# Designing a minibinder against a Caulobacter DUF86 protein

The target was a DUF86 domain-containing protein from Caulobacter.

Target sequence: MSKTSRDAAARLGDIEKAIQRIRLYPAGLDADGLEASFMAFDAVLMNIQVIGESVSKLPDSLKAVVDPAPPWTQIVAVRNLVSHGYPDVDPDVIWTIVTTRLEDLEVAVDQMSRALATR

Starting design: DALEILLLFLNYLGQGGKKEEIKEAIEKGASDEEIEKLVREATDDEEIIEGFMEILKEYREEKKKKKSQ

Structure prediction before any mutation:
């Protein structure tokens, strides 16, 4: 129980860091930023994979406290899509997912962190 | 939205050679069972199959809401 709670807290920390890193690389770099765009996109893909792996290792009982629940199965599956589909992953779809879904995940992480802290 | 995530799955499934067949089945309103058979022909990854069927359900529900409004 105590070790499981420490492991979950570490996973949540990893998710939080990954979200912060994804927000550092905004969509819409122009043609003059092309080289930085490639680096930003690769960094986003790496951090999406960190998120998916960390979510897959969170206890189901902790994910159950989140309301409204994000689509946990889809979050985990996107990691597999990215790892198996690179370099064919469509950048526009990834940026759309990032810009429309990260806030819900961040709220979910906060809810889980609060649940762990109320011991 | 559901469409963007569905496209990500379809692009992945295209590596198995089934993208257009699955896309056409969705457009024709094929059953979930028929579409799942096509997806399983493209991949053995159970997480991708399950995720695809979930996003397909969301997509179809979103389309029904738009048409009924």
């Amino acid at each position: 129980m105590s070790k499981t709670s420490r492991d979950a807290a570490a996973r949540l920390g990893d998710i939080e860091k990954a979200i912060q890193r994804i927000r550092l690389y905004p969509a819409g770099l122009d043609a003059d930023g092309l080289e930085a765009s490639f680096m930003a996109f690769d960094a986003v893909l790496m951090n999406i994979q960190v998120i998916g792996e960390s979510v897959s290792k969170l206890p189901d009982s902790l994910k159950a406290v989140v309301d409204p629940a994000p689509p946990w199965t889809q979050i985990v599956a996107v990691r597999n899509l990215v790892s198996h589909g690179y370099p064919d992953v469509d950048p526009d779809v990834i940026w759309t997912i990032v810009t429309t879904r990260l806030e819900d995940l961040e709220v979910a992480v906060d809810q889980m962190s609060r649940a762990l802290a109320t011991r | 939205d559901a469409l963007e995530i569905l496209l990500l799955f379809l692009n992945y499934l295209g590596q198995g050679g089934k993208k257009e067949e699955i896309k056409e089945a969705i457009e024709k309103g094929a059953s979930d069972e028929e579409i799942e058979k096509l997806v399983r022909e493209a991949t053995d990854d159970e997480e991708i199959i399950e995720g695809f069927m979930e996003i397909l359900k969301e997509y179809r529900e979103e389309k029904k809401k738009k048409k009924s409004q």

This 69-residue helical minibinder had no confident pose on the target. All structures and outcomes here were computed, not measured. Each mutant was built on the working design, the best so far, and compared with it. Residues numbered above 69 belong to the target, and the rest to the binder.

## Mutant 1

With proline in place of Glu4 and threonine in place of Ile55, the modelled interface improved greatly. A defined pose emerged, with Pro4 in the first helix against target Thr96, and Thr55 in the fourth hydrogen-bonded to target Gln74. Either substitution could have been responsible, and both entered the working design.

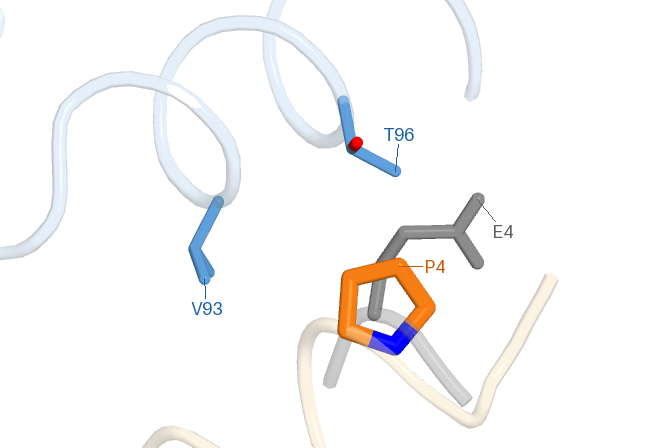
Proline in place of Glu4 near Val93 and Thr96, with the old side chain gray, the new one orange and target residues blue. Each close-up shows one of several predicted models, with close polar atoms joined by dashes; some don't hold up in repeat predictions, and the text doesn't count them.

## Mutant 2

Valine in place of Pro4, histidine in place of Gln15 and leucine in place of Gly51 were predicted to bind far more weakly, with no reliable pose. Gly51 had grazed target Thr73, Gln74 and Ala77, so leucine may have lacked room. Pro4's packing and Gln15's hydrogen bond to His84 were also at stake.

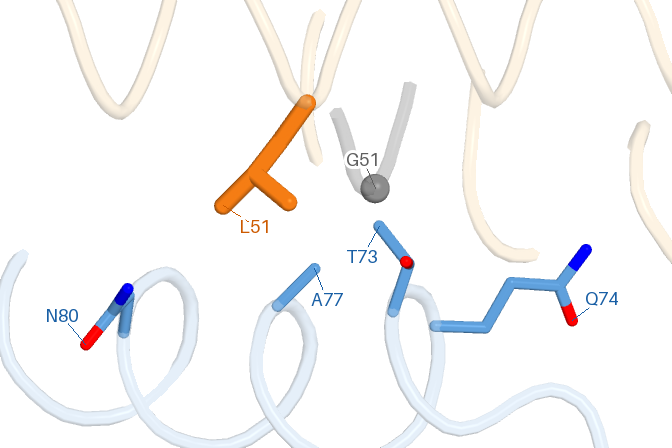
Leucine in place of Gly51, with target Thr73, Gln74, Ala77 and Asn80.

## Mutant 3

Alanine in place of Pro4 and lysine in place of Glu47 scored below the working design. Ala4 still touched target Thr96. Lys47 lay against Val76 and Asn80 but lacked glutamate's hydrogen bond to Asn80, which lysine cannot accept. Glu54 also lost its bond to the Thr73 backbone.

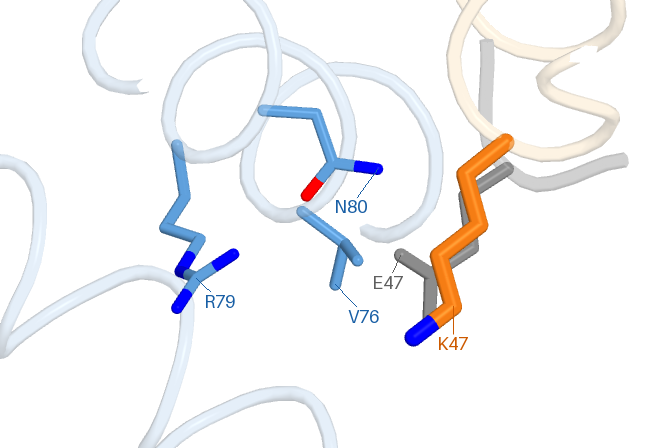
Lysine in place of Glu47, with target Val76, Arg79 and Asn80.

## Mutant 4

Isoleucine in place of Asp1, methionine in place of Ile5 and valine in place of Thr55 were computed to be unfavorable. Valine, lacking a hydroxyl, lost the hydrogen bond to target Gln74. Met5 kept Ile97 but left Gln74 and Arg101, and Glu47 disengaged. New bonds, including one from Ile1's backbone to Arg101, apparently did not compensate.

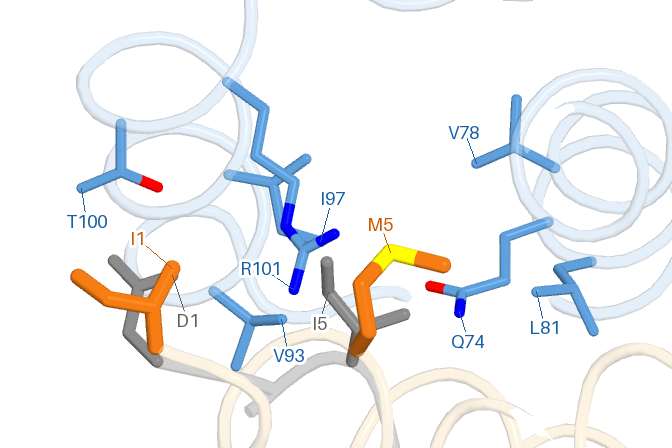
Methionine in place of Ile5 and isoleucine in place of Asp1, with target residues including Gln74, Ile97, Thr100 and Arg101.

## Mutant 5

With leucine in place of Glu54 and glutamate in place of Thr55, the modelled interface deteriorated sharply and the pose became uncertain. Glu54 had hydrogen-bonded to target Thr73's side chain and the Thr73 and Gln74 backbone, which leucine's side chain cannot do. Replacing Thr55 probably disturbed the same polar patch.

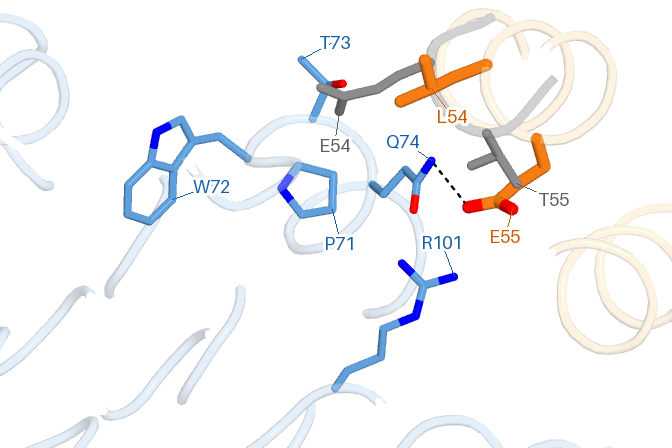
Leucine in place of Glu54 and glutamate in place of Thr55, with target Pro71, Thr73 and Gln74.

## Mutant 6

Valine in place of Ile22 left predicted binding about the same. Neither side chain at this second-helix position made steady contact with the target, and the working design kept isoleucine.

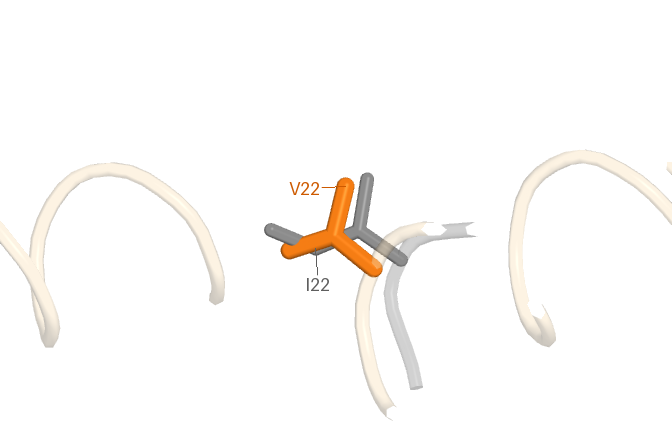
Valine in place of Ile22, with no target residue close enough to draw.

## Mutant 7

Isoleucine in place of Tyr12 and leucine in place of Glu54 were predicted to weaken binding. Ile12 kept target Leu81 but traded His84 for Gly85 and Asp88. Leu54 rested on Pro71 without glutamate's hydrogen bonds, and Glu50 left Thr73. A pose survived here, so Leu54 alone probably did not explain mutant 5.

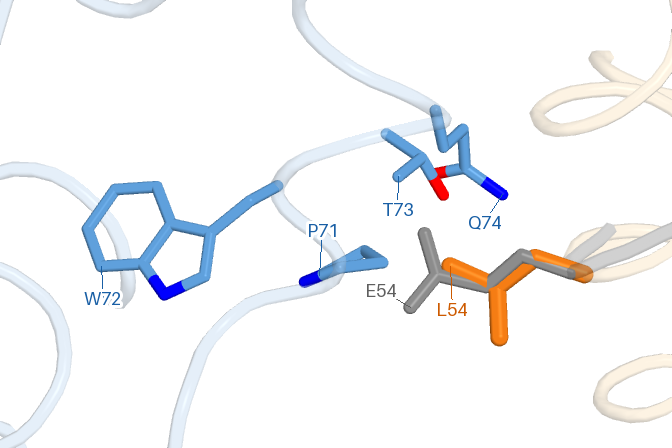
Leucine in place of Glu54, with target Pro71, Trp72, Thr73 and Gln74.

## Mutant 8

Glutamate in place of Ile5 and aspartate in place of Glu54 scored level with the working design and were not kept. Glu5 gave up packing on target Gln74 but formed a salt bridge with Arg101. The shorter Asp54 retained only the bond to Thr73's side chain. Gain and loss may have cancelled.

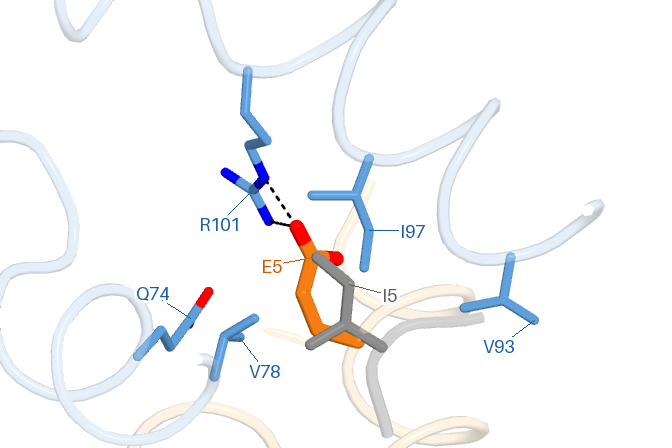
Glutamate in place of Ile5, with target Gln74, Ile97 and Arg101.

## Mutant 9

Lysine in place of Glu50 and aspartate in place of Glu58 were computed to be unfavorable. Lys50 still lay against target Thr73. Asp58 kept the hydrogen bond to Gln74 but lost the Arg101 salt bridge, presumably for lack of reach. Glu54 also slipped from Pro71 and the Thr73 backbone.

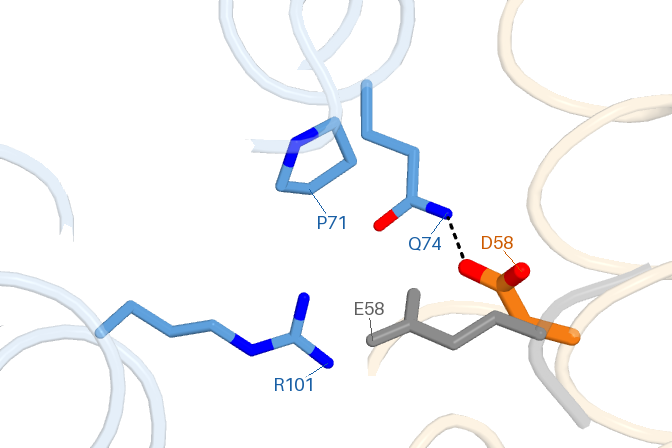
Aspartate in place of Glu58, with target Pro71, Gln74 and Arg101.

## Mutant 10

Leucine in place of Ile5, alanine in place of Asp45 and glycine in place of Ile48 scored far below the working design, with no dependable pose. Asp45, in a loop, had hydrogen-bonded to target Asn80, while Ile48 had covered Asn80 and Leu81. Removing both supports seems likelier to have mattered than the conservative exchange at position 5.

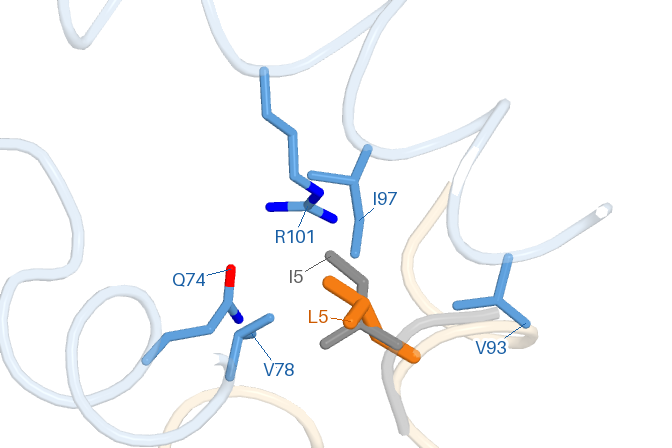
Leucine in place of Ile5, with target Gln74, Ile97 and Arg101.

## Mutant 11

With arginine in place of Phe9, the binder was predicted to bind much more weakly. Phenylalanine had rested on target Ala77 and Leu81. Arginine kept Leu81 and hydrogen-bonded to Gln74, but Glu47 lost Val76 and Asn80, and Ile48 lost Asn80. A long, charged side chain on this nonpolar patch may have displaced the fourth helix.

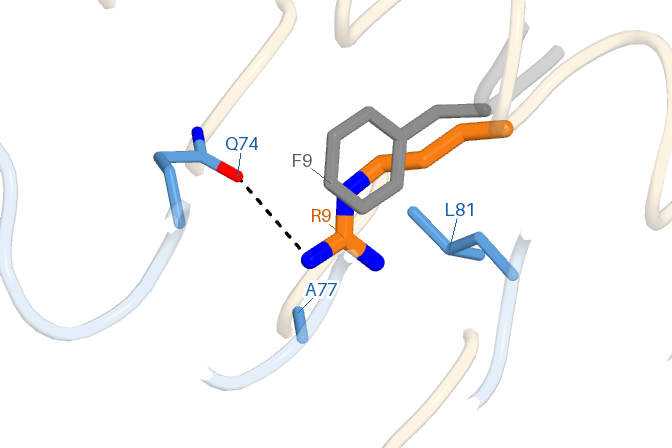
Arginine in place of Phe9, with target Gln74, Ala77 and Leu81.

## Mutant 12

Serine in place of Asp1, glutamate in place of Leu7 and glycine in place of Ala42 improved the modelled interface. Asp1 had packed against target Thr100, whereas Ser1 only brushed Thr100 and Arg101. Positions 7 and 42 had no steady target contact before or after. The contacts did not explain the gain, and all three substitutions were carried forward.

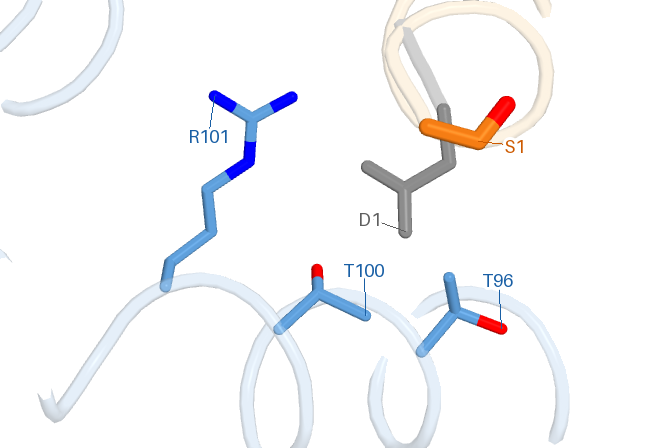
Serine in place of Asp1, with target Thr96, Thr100 and Arg101.

## Mutant 13

Asparagine in place of Tyr12, threonine in place of Asp45 and lysine in place of Glu47 were computed to be strongly unfavorable. Positions 45 and 47 both lost their hydrogen bonds to target Asn80, suggesting that its amide suited acidic partners. Asn12 still met Leu81 but no longer reached His84.

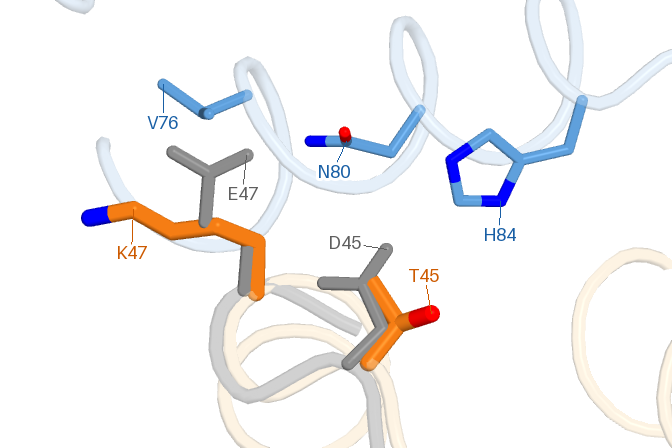
Lysine in place of Glu47 and threonine in place of Asp45, with target Val76, Asn80 and His84.

## Mutant 14

With leucine in place of Ala2, aspartate in place of Glu47 and proline in place of Ile48, the modelled interface deteriorated severely, leaving no settled pose. Ala2 had only skimmed target Arg101, but Glu47 and Ile48 had held Val76, Asn80 and Leu81 between them. Proline may also have distorted the fourth helix.

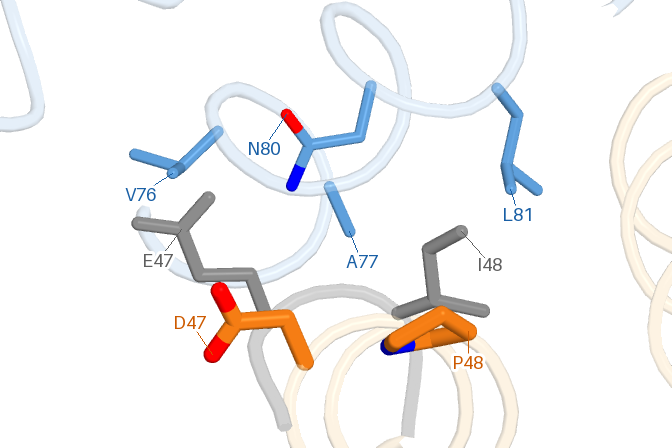
Aspartate in place of Glu47 and proline in place of Ile48, with target Val76, Asn80 and Leu81.

## Mutant 15

Threonine in place of Ser1, lysine in place of Glu54 and asparagine in place of Glu58 were predicted to weaken binding drastically, and the pose was unresolved. Ser1 had been marginal, so the glutamates were likelier causes. Lysine cannot accept hydrogen bonds from the target's Thr73 and Gln74 backbone, and neutral asparagine cannot form the Arg101 salt bridge.

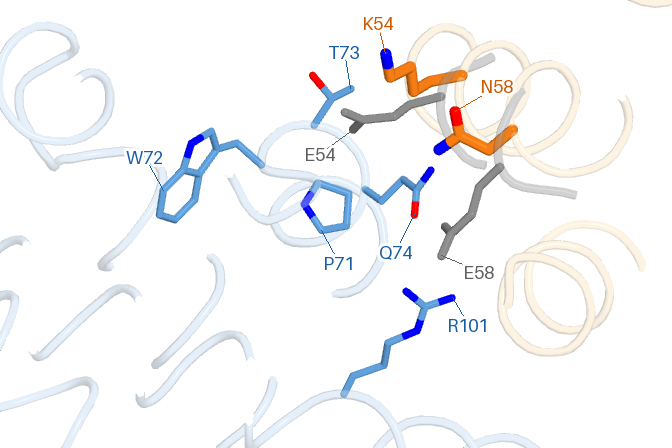
Lysine in place of Glu54 and asparagine in place of Glu58, with target Thr73, Gln74 and Arg101.

## Mutant 16

Serine in place of Pro4, tryptophan in place of Phe9 and aspartate in place of Glu58 scored far below the working design and gave no convincing placement. Pro4 had by then packed on target Val93 as well as Thr96, a role ill suited to polar serine. Tryptophan may have crowded Ala77 and Leu81, and Asp58 had already missed Arg101 in mutant 9.

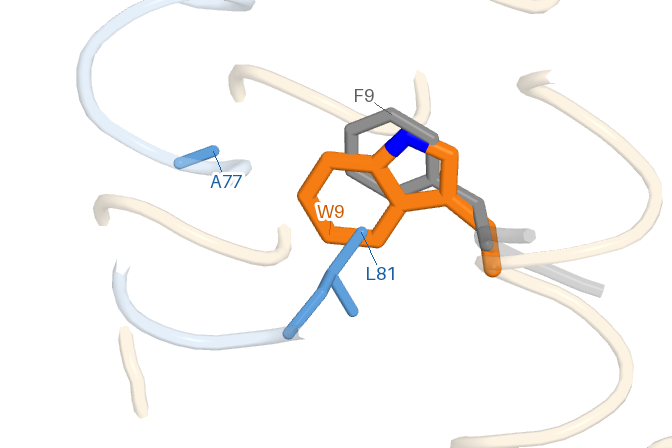
Tryptophan in place of Phe9, with target Ala77 and Leu81.

## Mutant 17

Glutamate in place of Pro4, aspartate in place of Glu47 and valine in place of Ile48 were predicted to bind more weakly. Glu4 hydrogen-bonded to target Thr96 but left Val93. Asp47 kept Val76 yet lost the Asn80 bond, suggesting that length mattered alongside charge. Val48 preserved isoleucine's contacts.

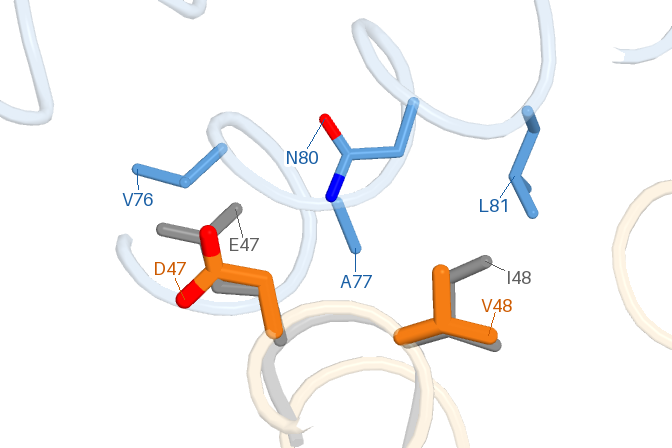
Aspartate in place of Glu47 and valine in place of Ile48, with target Val76, Asn80 and Leu81.

## Mutant 18

With alanine in place of Phe9, the binder was predicted to bind more tightly. Ala9 still touched target Leu81, though no longer Ala77. Together with the arginine and tryptophan results, this suggested a cramped site where a small side chain let the helices settle. Ala9 joined the working design.

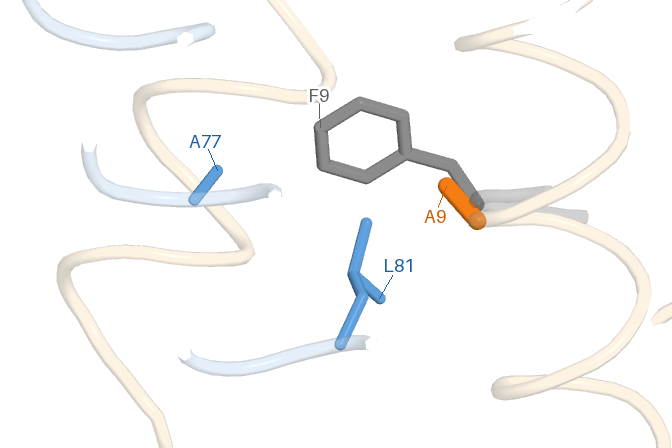
Alanine in place of Phe9, with target Ala77 and Leu81.

## Mutant 19

Glutamate in place of Pro4, alanine in place of Ile5 and alanine in place of Leu8 were computed to be highly unfavorable, with no trustworthy pose. The original residues had covered target Gln74, Leu81, Val93 and Thr96, so the first helix probably lost too much nonpolar surface.

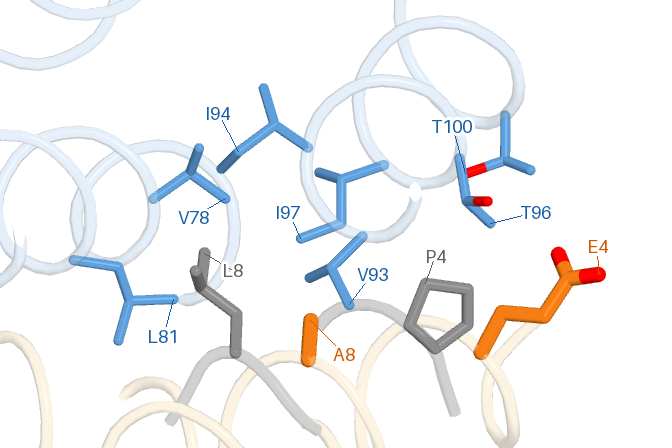
Alanine in place of Leu8 and glutamate in place of Pro4, with target residues including Leu81, Val93 and Thr96.

## What this target wants from a binder

Mutant 18 was the best design overall, with a confidently modelled interface that scored far above the start. It carried the substitutions Ser1, Pro4, Glu7, Ala9, Gly42 and Thr55.

Final design: SALPILELALNYLGQGGKKEEIKEAIEKGASDEEIEKLVREGTDDEEIIEGFMETLKEYREEKKKKKSQ

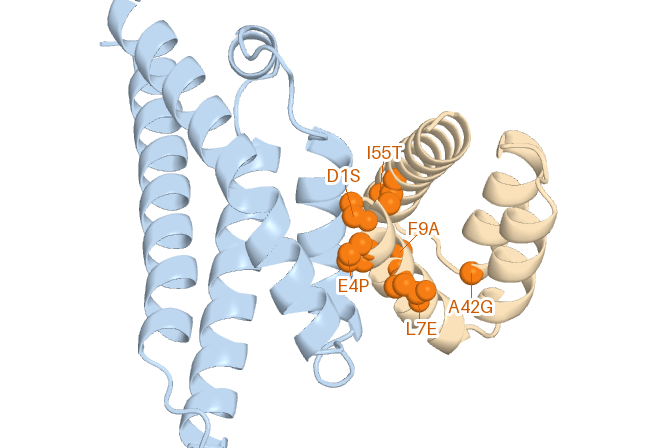
The final complex, with the target pale blue, the binder pale orange and side chains that differ from the start as orange spheres.

On the binder's first helix, the predictions favored nonpolar packing: Pro4 on target Val93 and Thr96, Leu8 on Leu81 and Val93, and Tyr12 on Leu81 and His84. Ile5 met Gln74, although glutamate was tolerated there alongside Asp54. The clearest isolated preference was at position 9, where alanine outscored phenylalanine and arginine fell far behind.

On the fourth helix and the loop before it, the predictions favored mostly polar partners. Asp45 and Glu47 hydrogen-bonded to target Asn80, beside a branched, nonpolar Ile48. Glu54 bonded to Thr73 and the Gln74 backbone, Thr55 offered Gln74 a hydroxyl, and Glu58 reached both Gln74 and Arg101.

Most of these preferences were inferred from combined substitutions. With that caution, the predictions favored avoiding bulk at positions 9 and 51, glycine or proline at 48, loss of the first helix's nonpolar face, shorter acids at 47 and 58, and lysine at 47 or 54.